The binder, a nanobody, covers a patch of the target where greasy and charged ground meet. Strands and loops offer valine, phenylalanine, methionine and proline. Around them stand several arginines and a lysine, all positively charged, and one prominent glutamate, which is negative.

The target is a DUF6194 domain-containing protein from Actinomycetota. Every structure and ranking here is computed; nothing has been measured in a laboratory.

Target sequence: MHADEVKRYICDTFAGVSPVQSAGDTFFVYDPHDDLPAERMFPFAALLTSDSHDSASDLARRGSFRLDIGLMEATYRSRFGDATSEVDHTARDVLMPHPVHASRSWACVVDPAGLDGIAPLLAEAHELAARKHANRRAATS
Starting binder sequence: QVQLVESGGGLVQVGGSLRLSCVVSGSTSDLYYVGWYRQAPGKRREMVADIDEDGDINYAGSVKGRFTISRDNAKKTSYLQMNNVKPEDTGVYYCRLDGVYGYWGQGTQVTVSS

In silico complex, binder last:
């Protein structure tokens, strides 16, 4: 798949999503009222096409991208267990623990072939982000 | 403009204690995702502790039970309490506000002496 197809899927499928650019990569923030200040933009997913944020996946290759997804802790444990194992983060079309943010239940996939196994994870990440957003508003009001 | 300034570093004896502070200016928001990182000479910068956007705290295994991260949103300040320090804790300590646009402080040196 192409990165633009994944970006369109996320933005068209889930309510309240704002794509935000940082160092040439795209971050998906739940911001339904378009009112989050920059320091409170916490993404639920990201599309990296460069090595600007980390170099674990060698994305400098032409046309390669990585989709990063913030999972619920239970989902992360179900997919990966509790073990911290060595992972080849250049492997394509394989869901993996995130090279930097695995301790926060993030996963990633390089050059996914399709969205079938990924779409439910994106939906869960979006729902989690919406719940966190609602909880923060309740706590500050 | 958001700015982070660390303080409280210095010389501390093995087994001693030190408290680091990070004052955030130029932001009107509470400190939702704040962390402490450290870098020893010749090594990569590593996470020490953070408080995520939900208030959940995570520690590196090497400091768990010895270090405590906290924040005071009224003062826009994060704290790292370092107890029972070891020689391996020597390095420059940085605070960070996480998010799409990460912000770093300049760092404060901690040196653990025998």
């Amino acid at each position: 798949m192409h990165a633009d197809e994944v970006k369109r899927y996320i933005c068209d499928t889930f309510a309240g999503v704002s794509p935000v650019q940082s160092a040439g990569d795209t971050f998906f923030v739940y911001d339904p009222h378009d009112d989050l200040p920059a320091e409170r933009m916490f993404p639920f997913a990201a599309l990296l096409t460069s090595d600007s944020h980390d170099s674990a996946s060698d994305l400098a290759r032409r046309g390669s991208f990585r989709l990063d997804i913030g999972l619920m802790e239970a989902t992360y444990r179900s997919r990966f267990g509790d073990a911290t194992s060595e992972v080849d983060h250049t492997a394509r079309d394989v869901l993996m623990p995130h090279p930097v943010h695995a301790s926060r239940s993030w996963a990633c996939v390089v050059d996914p072939a399709g969205l079938d196994g990924i779409a439910p994870l994106l939906a869960e990440a979006h729902e989690l982000a919406a719940r966190k957003h609602a909880n923060r508003r309740a706590a500050t009001s | 403009q958001v700015q982070l300034v660390e303080s409280g570093g210095g010389l501390v004896q093995v087994g001693g204690s030190l408290r680091l502070s990070c004052v955030v200016s130029g932001s009107t928001s509470d400190l939702y995702y704040v962390g402490w990182y450290r870098q020893a000479p010749g090594k990569r910068r590593e996470m020490v502790a953070d408080i995520d956007e939900d208030g959940d705290i995570n520690y590196a295994g090497s400091v768990k039970g010895r270090f405590t991260i906290s924040r005071d949103n009224a003062k826009k300040t994060s704290y790292l309490q370092m107890n029972n320090v070891k020689p391996e804790d020597t390095g420059v300590y940085y605070c960070r506000l996480d998010g799409v646009y990460g912000y770093w402080g300049q760092g404060t040196q901690v040196t653990v002496s025998s």

Residues are numbered sequentially along each chain. In the starting model, binder Asp50 and Asp52 form salt bridges with target Arg104, and binder Glu53 and Asp54 do so with target Lys132. Binder Val100 and Tyr101 lie against the greasy part. Each step below changes the baseline, the best-ranked design so far, and replaces it only by ranking better.

## Step 1: all three loops

Y32I/D52T/Y101G changes one residue in each binder loop. Tyr32 lies against target Arg40, Phe42 and Arg136; Asp52 has its salt bridge with Arg104; Tyr101 touches Val20, Ala38 and Met41 and hydrogen-bonds to the backbone of Gln21. Can the binder afford to lose all that?

Result: It ranks better and becomes the baseline. Ile32 keeps Arg40 and Phe42, while Thr52 and Gly101 hold little. The binder shifts, and the backbone of its Asp30 now hydrogen-bonds to Arg40. The contacts alone don't explain the gain, and the three swaps aren't separated.

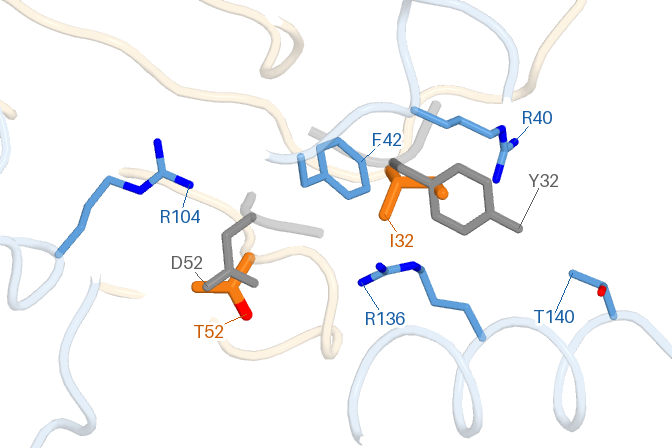
Y32I and D52T near target Arg40, Phe42, Arg104 and Arg136, with the old side chains gray, the new ones orange and the target blue. Dashes in these pictures mark polar contacts in a single prediction; only those that persist from model to model count as bonds in the text.

## Step 2: positions 29 and 54

S29Q/D54W enlarges two side chains. Ser29 hydrogen-bonds to target Glu39 and rests on Arg40; Asp54 lies lightly near Lys132. Does more reach bring more grip?

Result: The pair ranks far worse, so the baseline stays. Gln29 still touches Glu39 but has lost the hydrogen bond, and Trp54 covers Lys132 and Asn135. One likely cost is the loss of Asp54's negative charge beside a lysine.

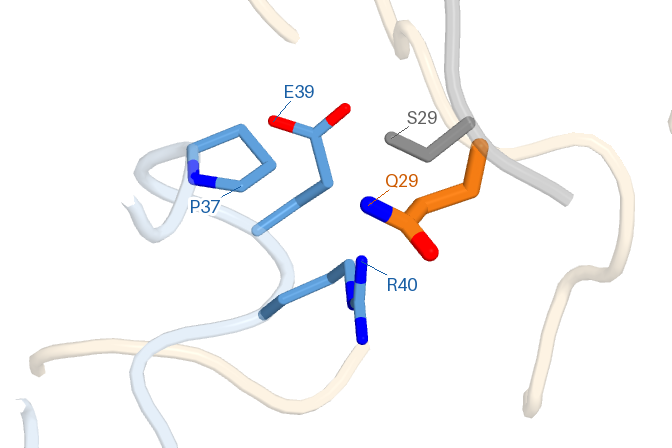
S29Q near target Pro37, Glu39 and Arg40.

## Step 3: positions 50 and 96

D50I/R96N removes one negative and one positive charge from the binder. Asp50 sits loosely by target Arg104; Arg96 touches His101 and lies close to Arg104, a like charge. Which loss matters more?

Result: Neither, it seems: the design ranks about the same, and the baseline stays. Ile50 rests on Arg104, and Asn96 has no lasting contact. Perhaps relief from the arginine pair offsets the loss of an acid.

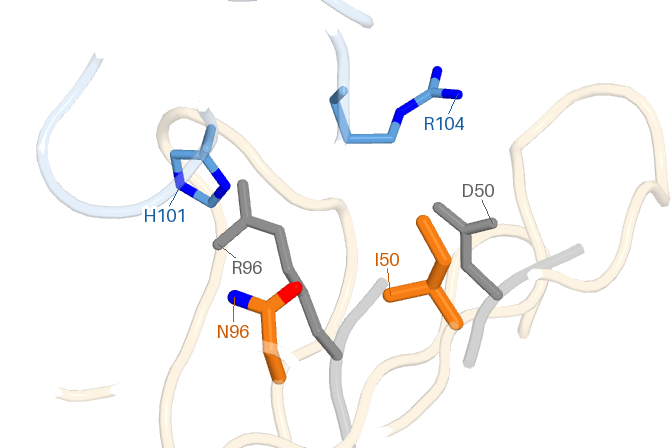
R96N and D50I near target His101 and Arg104.

## Step 4: positions 32 and 103

I32W/Y103I puts a large aromatic ring at one position and removes one from another. Ile32 touches target Arg40 and Phe42; Tyr103 rests on Glu39. Is a bigger ring at 32 worth having?

Result: This step ranks worse and is not carried forward. Trp32 reaches Phe42 and Arg136 but gives up Arg40, while Ile103 still rests on Glu39. Trp32 may simply be too bulky here, though the swaps were tested together.

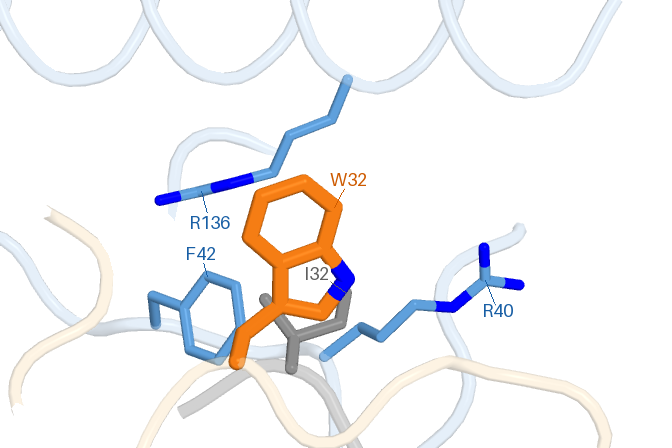
I32W near target Arg40, Phe42 and Arg136.

## Step 5: positions 98 and 101

D98N/G101L trades a charge for a neutral group and adds a greasy side chain. Asp98 touches target Phe42 and forms a salt bridge with Arg104; Gly101 only grazes Ser22, Phe27 and His53. Would new greasy contact pay for a lost charge?

Result: The design ranks far worse, leaving the baseline unchanged. Leu101 does settle against Val20, Phe27, Met41 and Pro43, but Asn98 moves to Glu39. Losing the salt bridge to Arg104 is a plausible reason.

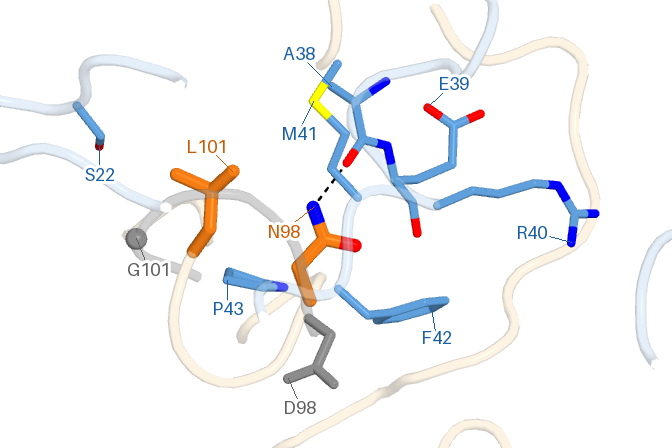
G101L and D98N near target Ser22, Glu39, Met41, Phe42 and Pro43.

## Step 6: positions 27 and 33

S27T/Y33E makes a small change and a large one. Ser27 hydrogen-bonds to target Glu39, and Tyr33 lies on Arg104. What does an acid do at 33?

Result: It ranks about the same, so the baseline holds. Glu33 meets Arg104 through a backbone hydrogen bond, with no salt bridge from its side chain. Asp50 gains one with Arg104, but Thr27 loses Glu39 and Ile32 loses Arg40 and Phe42. Gains and losses may roughly cancel.

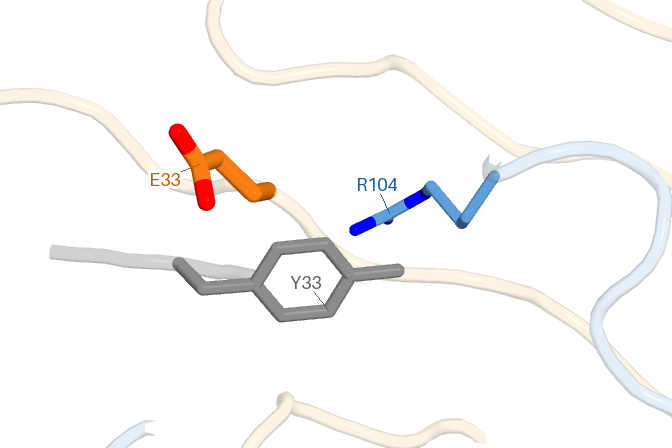
Y33E near target Arg104.

## Step 7: positions 58 and 99

N58A/G99R shrinks one residue and greatly enlarges another. Asn58 has no lasting contact, and Gly99 lies lightly along target Ala38 to Pro43. Is there room for a long side chain at 99?

Result: The predicted ranking is far worse, and the baseline stays. Arg99 lies on Phe42, Ala58 touches Arg104, and the whole binder shifts. Arg99's bulk is a likely cause, as glycine has no side chain to accommodate.

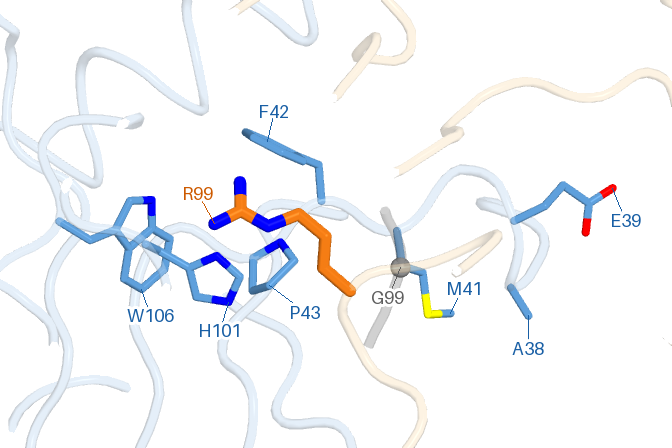
G99R near target Ala38, Glu39, Met41, Phe42 and Pro43.

## Step 8: positions 32, 98, 99 and 101

I32Y/D98Y/G99A/G101P restores the starting tyrosine at 32 and changes three neighbors in CDR3. Ile32 touches target Arg40 and Phe42, Asp98 holds Arg104, and the two glycines make only light contact. How does the loop take it?

Result: Badly: this ranks far worse and is dropped. Tyr98 turns to His101, Ala99 rests on Glu39 and Phe42, and Tyr32 and Pro101 touch little. The lost negative charge at 98 probably contributes, but four swaps share the result.

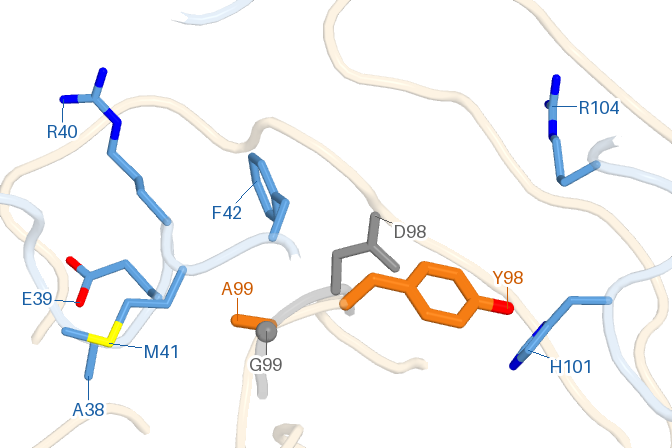
G99A and D98Y near target Glu39, Phe42, His101 and Arg104.

## Step 9: positions 29 and 52

S29G/T52D strips one side chain and returns the starting aspartate at 52. Ser29 hydrogen-bonds to target Glu39 and touches Arg40; Thr52 has no lasting contact. Is the serine's hydrogen bond essential?

Result: Apparently not. The pair ranks better and becomes the baseline. Gly29 touches little and Asp52 makes no steady contact, yet Asp50 regains its salt bridge with Arg104 and Glu53 reaches Phe42. More negative charge facing an arginine-rich site may help, but the swaps aren't separated.

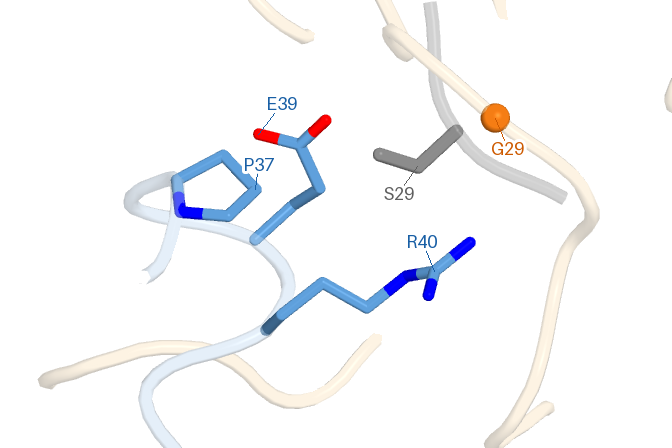
S29G near target Pro37, Glu39 and Arg40.

## Step 10: positions 28, 29, 32 and 99

T28I/G29S/I32Y/G99A brings back serine at 29 and tyrosine at 32. Thr28 hydrogen-bonds to target Glu39 through both backbone and side chain; Gly29 and Gly99 touch lightly; Ile32 lies on Arg40 and Phe42. Do extra polar groups help?

Result: The set ranks worse, and the baseline stays. Ser29 and Tyr32 gain hydrogen bonds to Glu39 and Arg40, and Asp52 gains a salt bridge with Arg104. Ile28 keeps only greasy contact with Glu39, a poor match for a charged group, though that hardly explains the whole result.

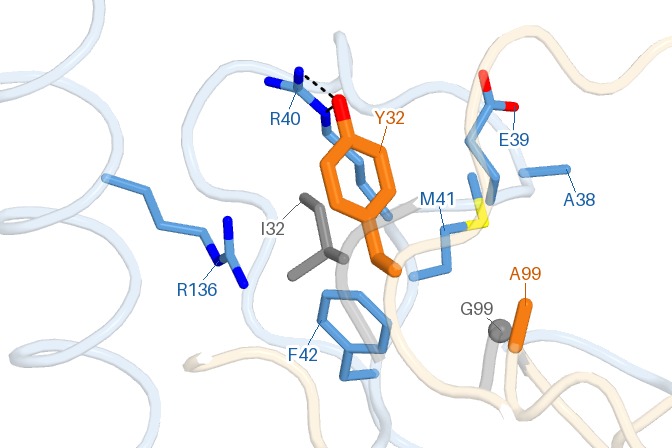
I32Y and G99A near target Glu39, Arg40, Phe42 and Arg136.

## Step 11: positions 33, 58, 98 and 101

Y33E/N58V/D98E/G101F returns to several familiar positions. Tyr33 touches and hydrogen-bonds to target Arg104, Asn58 has no lasting contact, Asp98 holds Phe42 and Arg104, and Gly101 makes slight contact. Can acids and greasy groups work together here?

Result: The combination ranks better and is the new baseline. Glu33 forms a salt bridge with Arg104 and touches Phe42, Val58 rests on Ser103, Glu98 keeps Phe42, and Phe101 covers Val20, Ser22, Ala38 and Met41. The binder shifts too. Charge matched to charge and grease to grease may explain the gain, with no single swap credited.

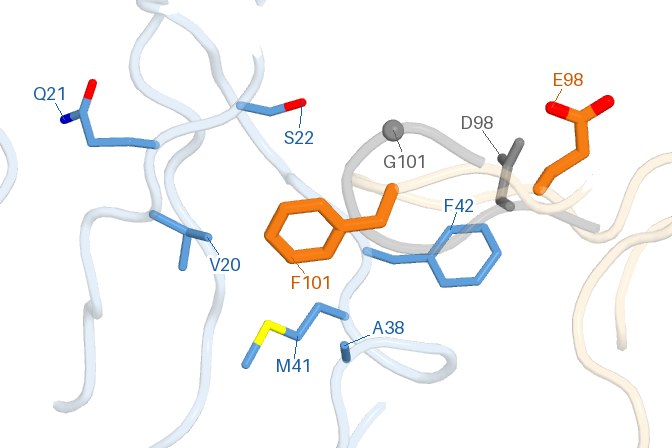
G101F and D98E near target Val20, Ser22, Ala38, Met41 and Phe42, with the old binder laid onto the new pose.

## Step 12: positions 28, 33 and 101

T28I/E33Y/F101G undoes two of those swaps and adds a third. Thr28's backbone hydrogen-bonds to target Glu39 and Arg40, Glu33 holds Arg104, and Phe101 covers its greasy patch. Are they missed?

Result: The design ranks worse, so the baseline stays. Ile28 and Gly101 have no lasting contact, and Tyr33 keeps only Phe42. Losing a salt bridge and an aromatic side chain together is a reasonable explanation.

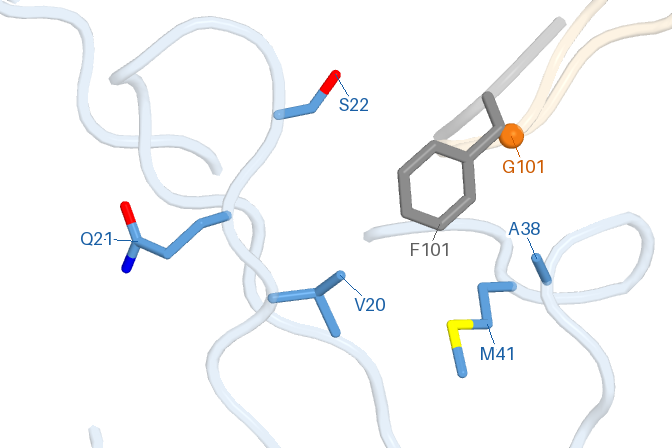
F101G near target Val20, Gln21, Ser22, Ala38 and Met41.

## Step 13: positions 52, 53, 57 and 103

D52S/E53D/I57F/Y103F makes mostly modest changes. Asp52 pairs with target Arg104, Glu53 with Arg136; Ile57 touches little, and Tyr103 rests on Glu39. How exacting is CDR2?

Result: The set ranks far worse and is rejected. Ser52 turns to Glu73, and Asp53 pairs with Arg104 and Lys132. Phe57 finds no steady partner; Phe103 keeps Glu39. Asp54 now lies near Glu73, and repulsion between these like charges may hurt.

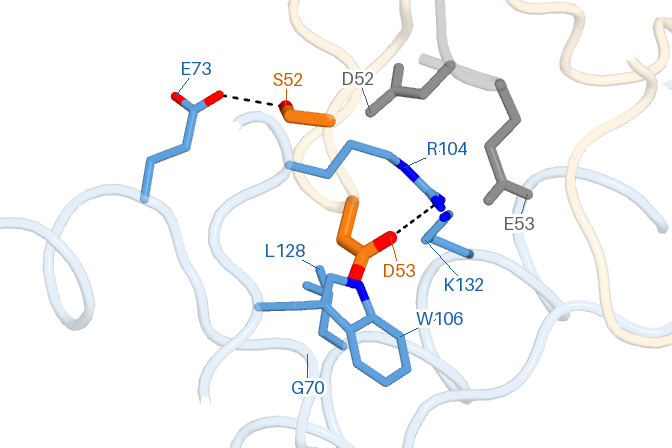
E53D and D52S near target Glu73, Arg104, Trp106 and Lys132, with the old binder laid onto the new pose.

## Step 14: positions 28, 97 and 98

T28Q/L97R/E98L adds a positive charge and removes a negative one. Thr28's backbone bonds to target Glu39 and Arg40, Leu97 grazes Glu39, and Glu98 lies on Phe42. Would Arg97 find Glu39?

Result: It does, yet the design ranks far worse and the baseline stays. Gln28 and Leu98 touch little. Making the binder more positive may suit this arginine-rich site poorly.

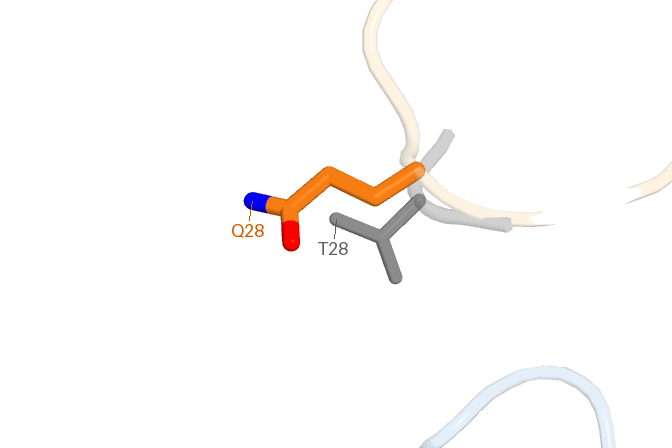
T28Q with the old binder laid onto the new pose; no target residue is close enough to be drawn.

## Step 15: positions 26, 29 and 103

G26H/G29K/Y103V adds two larger side chains and trims a third. Gly26 and Gly29 make slight contacts, and Tyr103 rests on target Glu39. Does Lys29 capture that glutamate?

Result: Only loosely, and the design ranks about the same, so the baseline stays. His26 and Val103 have no lasting contact. Glu53 gains a salt bridge with Arg40, which may offset the lost hydrogen bonds from Thr28's backbone.

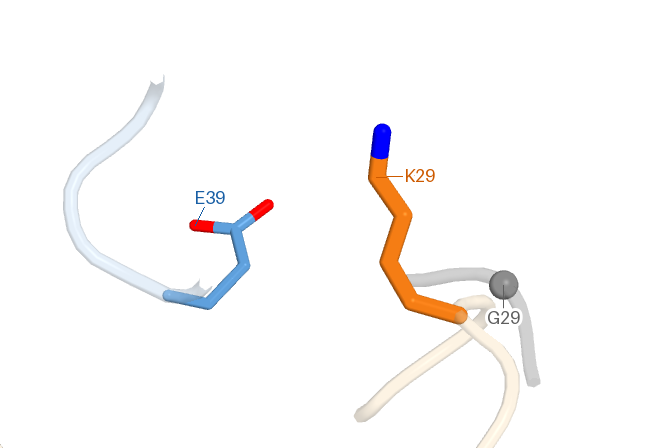
G29K near target Glu39, with the old binder laid onto the new pose.

## The overall best

The best design is the baseline set in Step 11. It differs from the start by S29G/Y32I/Y33E/N58V/D98E/Y101F and is predicted to rank far better.

Final binder sequence: QVQLVESGGGLVQVGGSLRLSCVVSGSTGDLIEVGWYRQAPGKRREMVADIDEDGDIVYAGSVKGRFTISRDNAKKTSYLQMNNVKPEDTGVYYCRLEGVFGYWGQGTQVTVSS

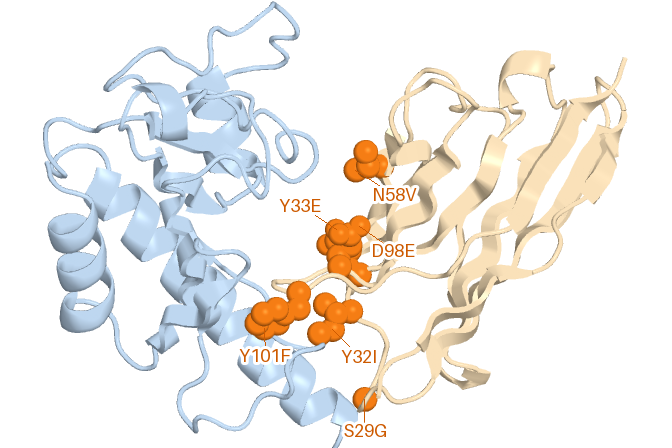
The whole final complex, with the target pale blue, the binder pale orange and the side chains that differ from the start shown as orange spheres.

## What this target wants from a binder

The predictions favor negative charge facing target Arg104 and its positive neighbors. In the final model, binder Glu33, Asp50 and Asp52 pair with Arg104, and Glu53 with Arg136. Position 98 favors an acid: asparagine, tyrosine and leucine all came with far worse rankings, though always beside other swaps. Position 50 is less strict, since isoleucine with R96N ranked about the same.

The greasy patch is held by Val100 and Phe101. Phenylalanine looks suitable at 101, but greasiness alone is not enough, as leucine arrived in a far worse design. At 32, isoleucine did better than tryptophan or tyrosine in the sets tried. Val58 is a tentative choice.

Thr28 is worth keeping, as every replacement came with a worse ranking. So is Gly99, where both alanine and arginine did. Position 29 accepts glycine and perhaps lysine. Avoid bulk at 99, loss of the acid at 98 and added positive charge near the arginines. Most swaps were tested in company, so these are leanings rather than rules.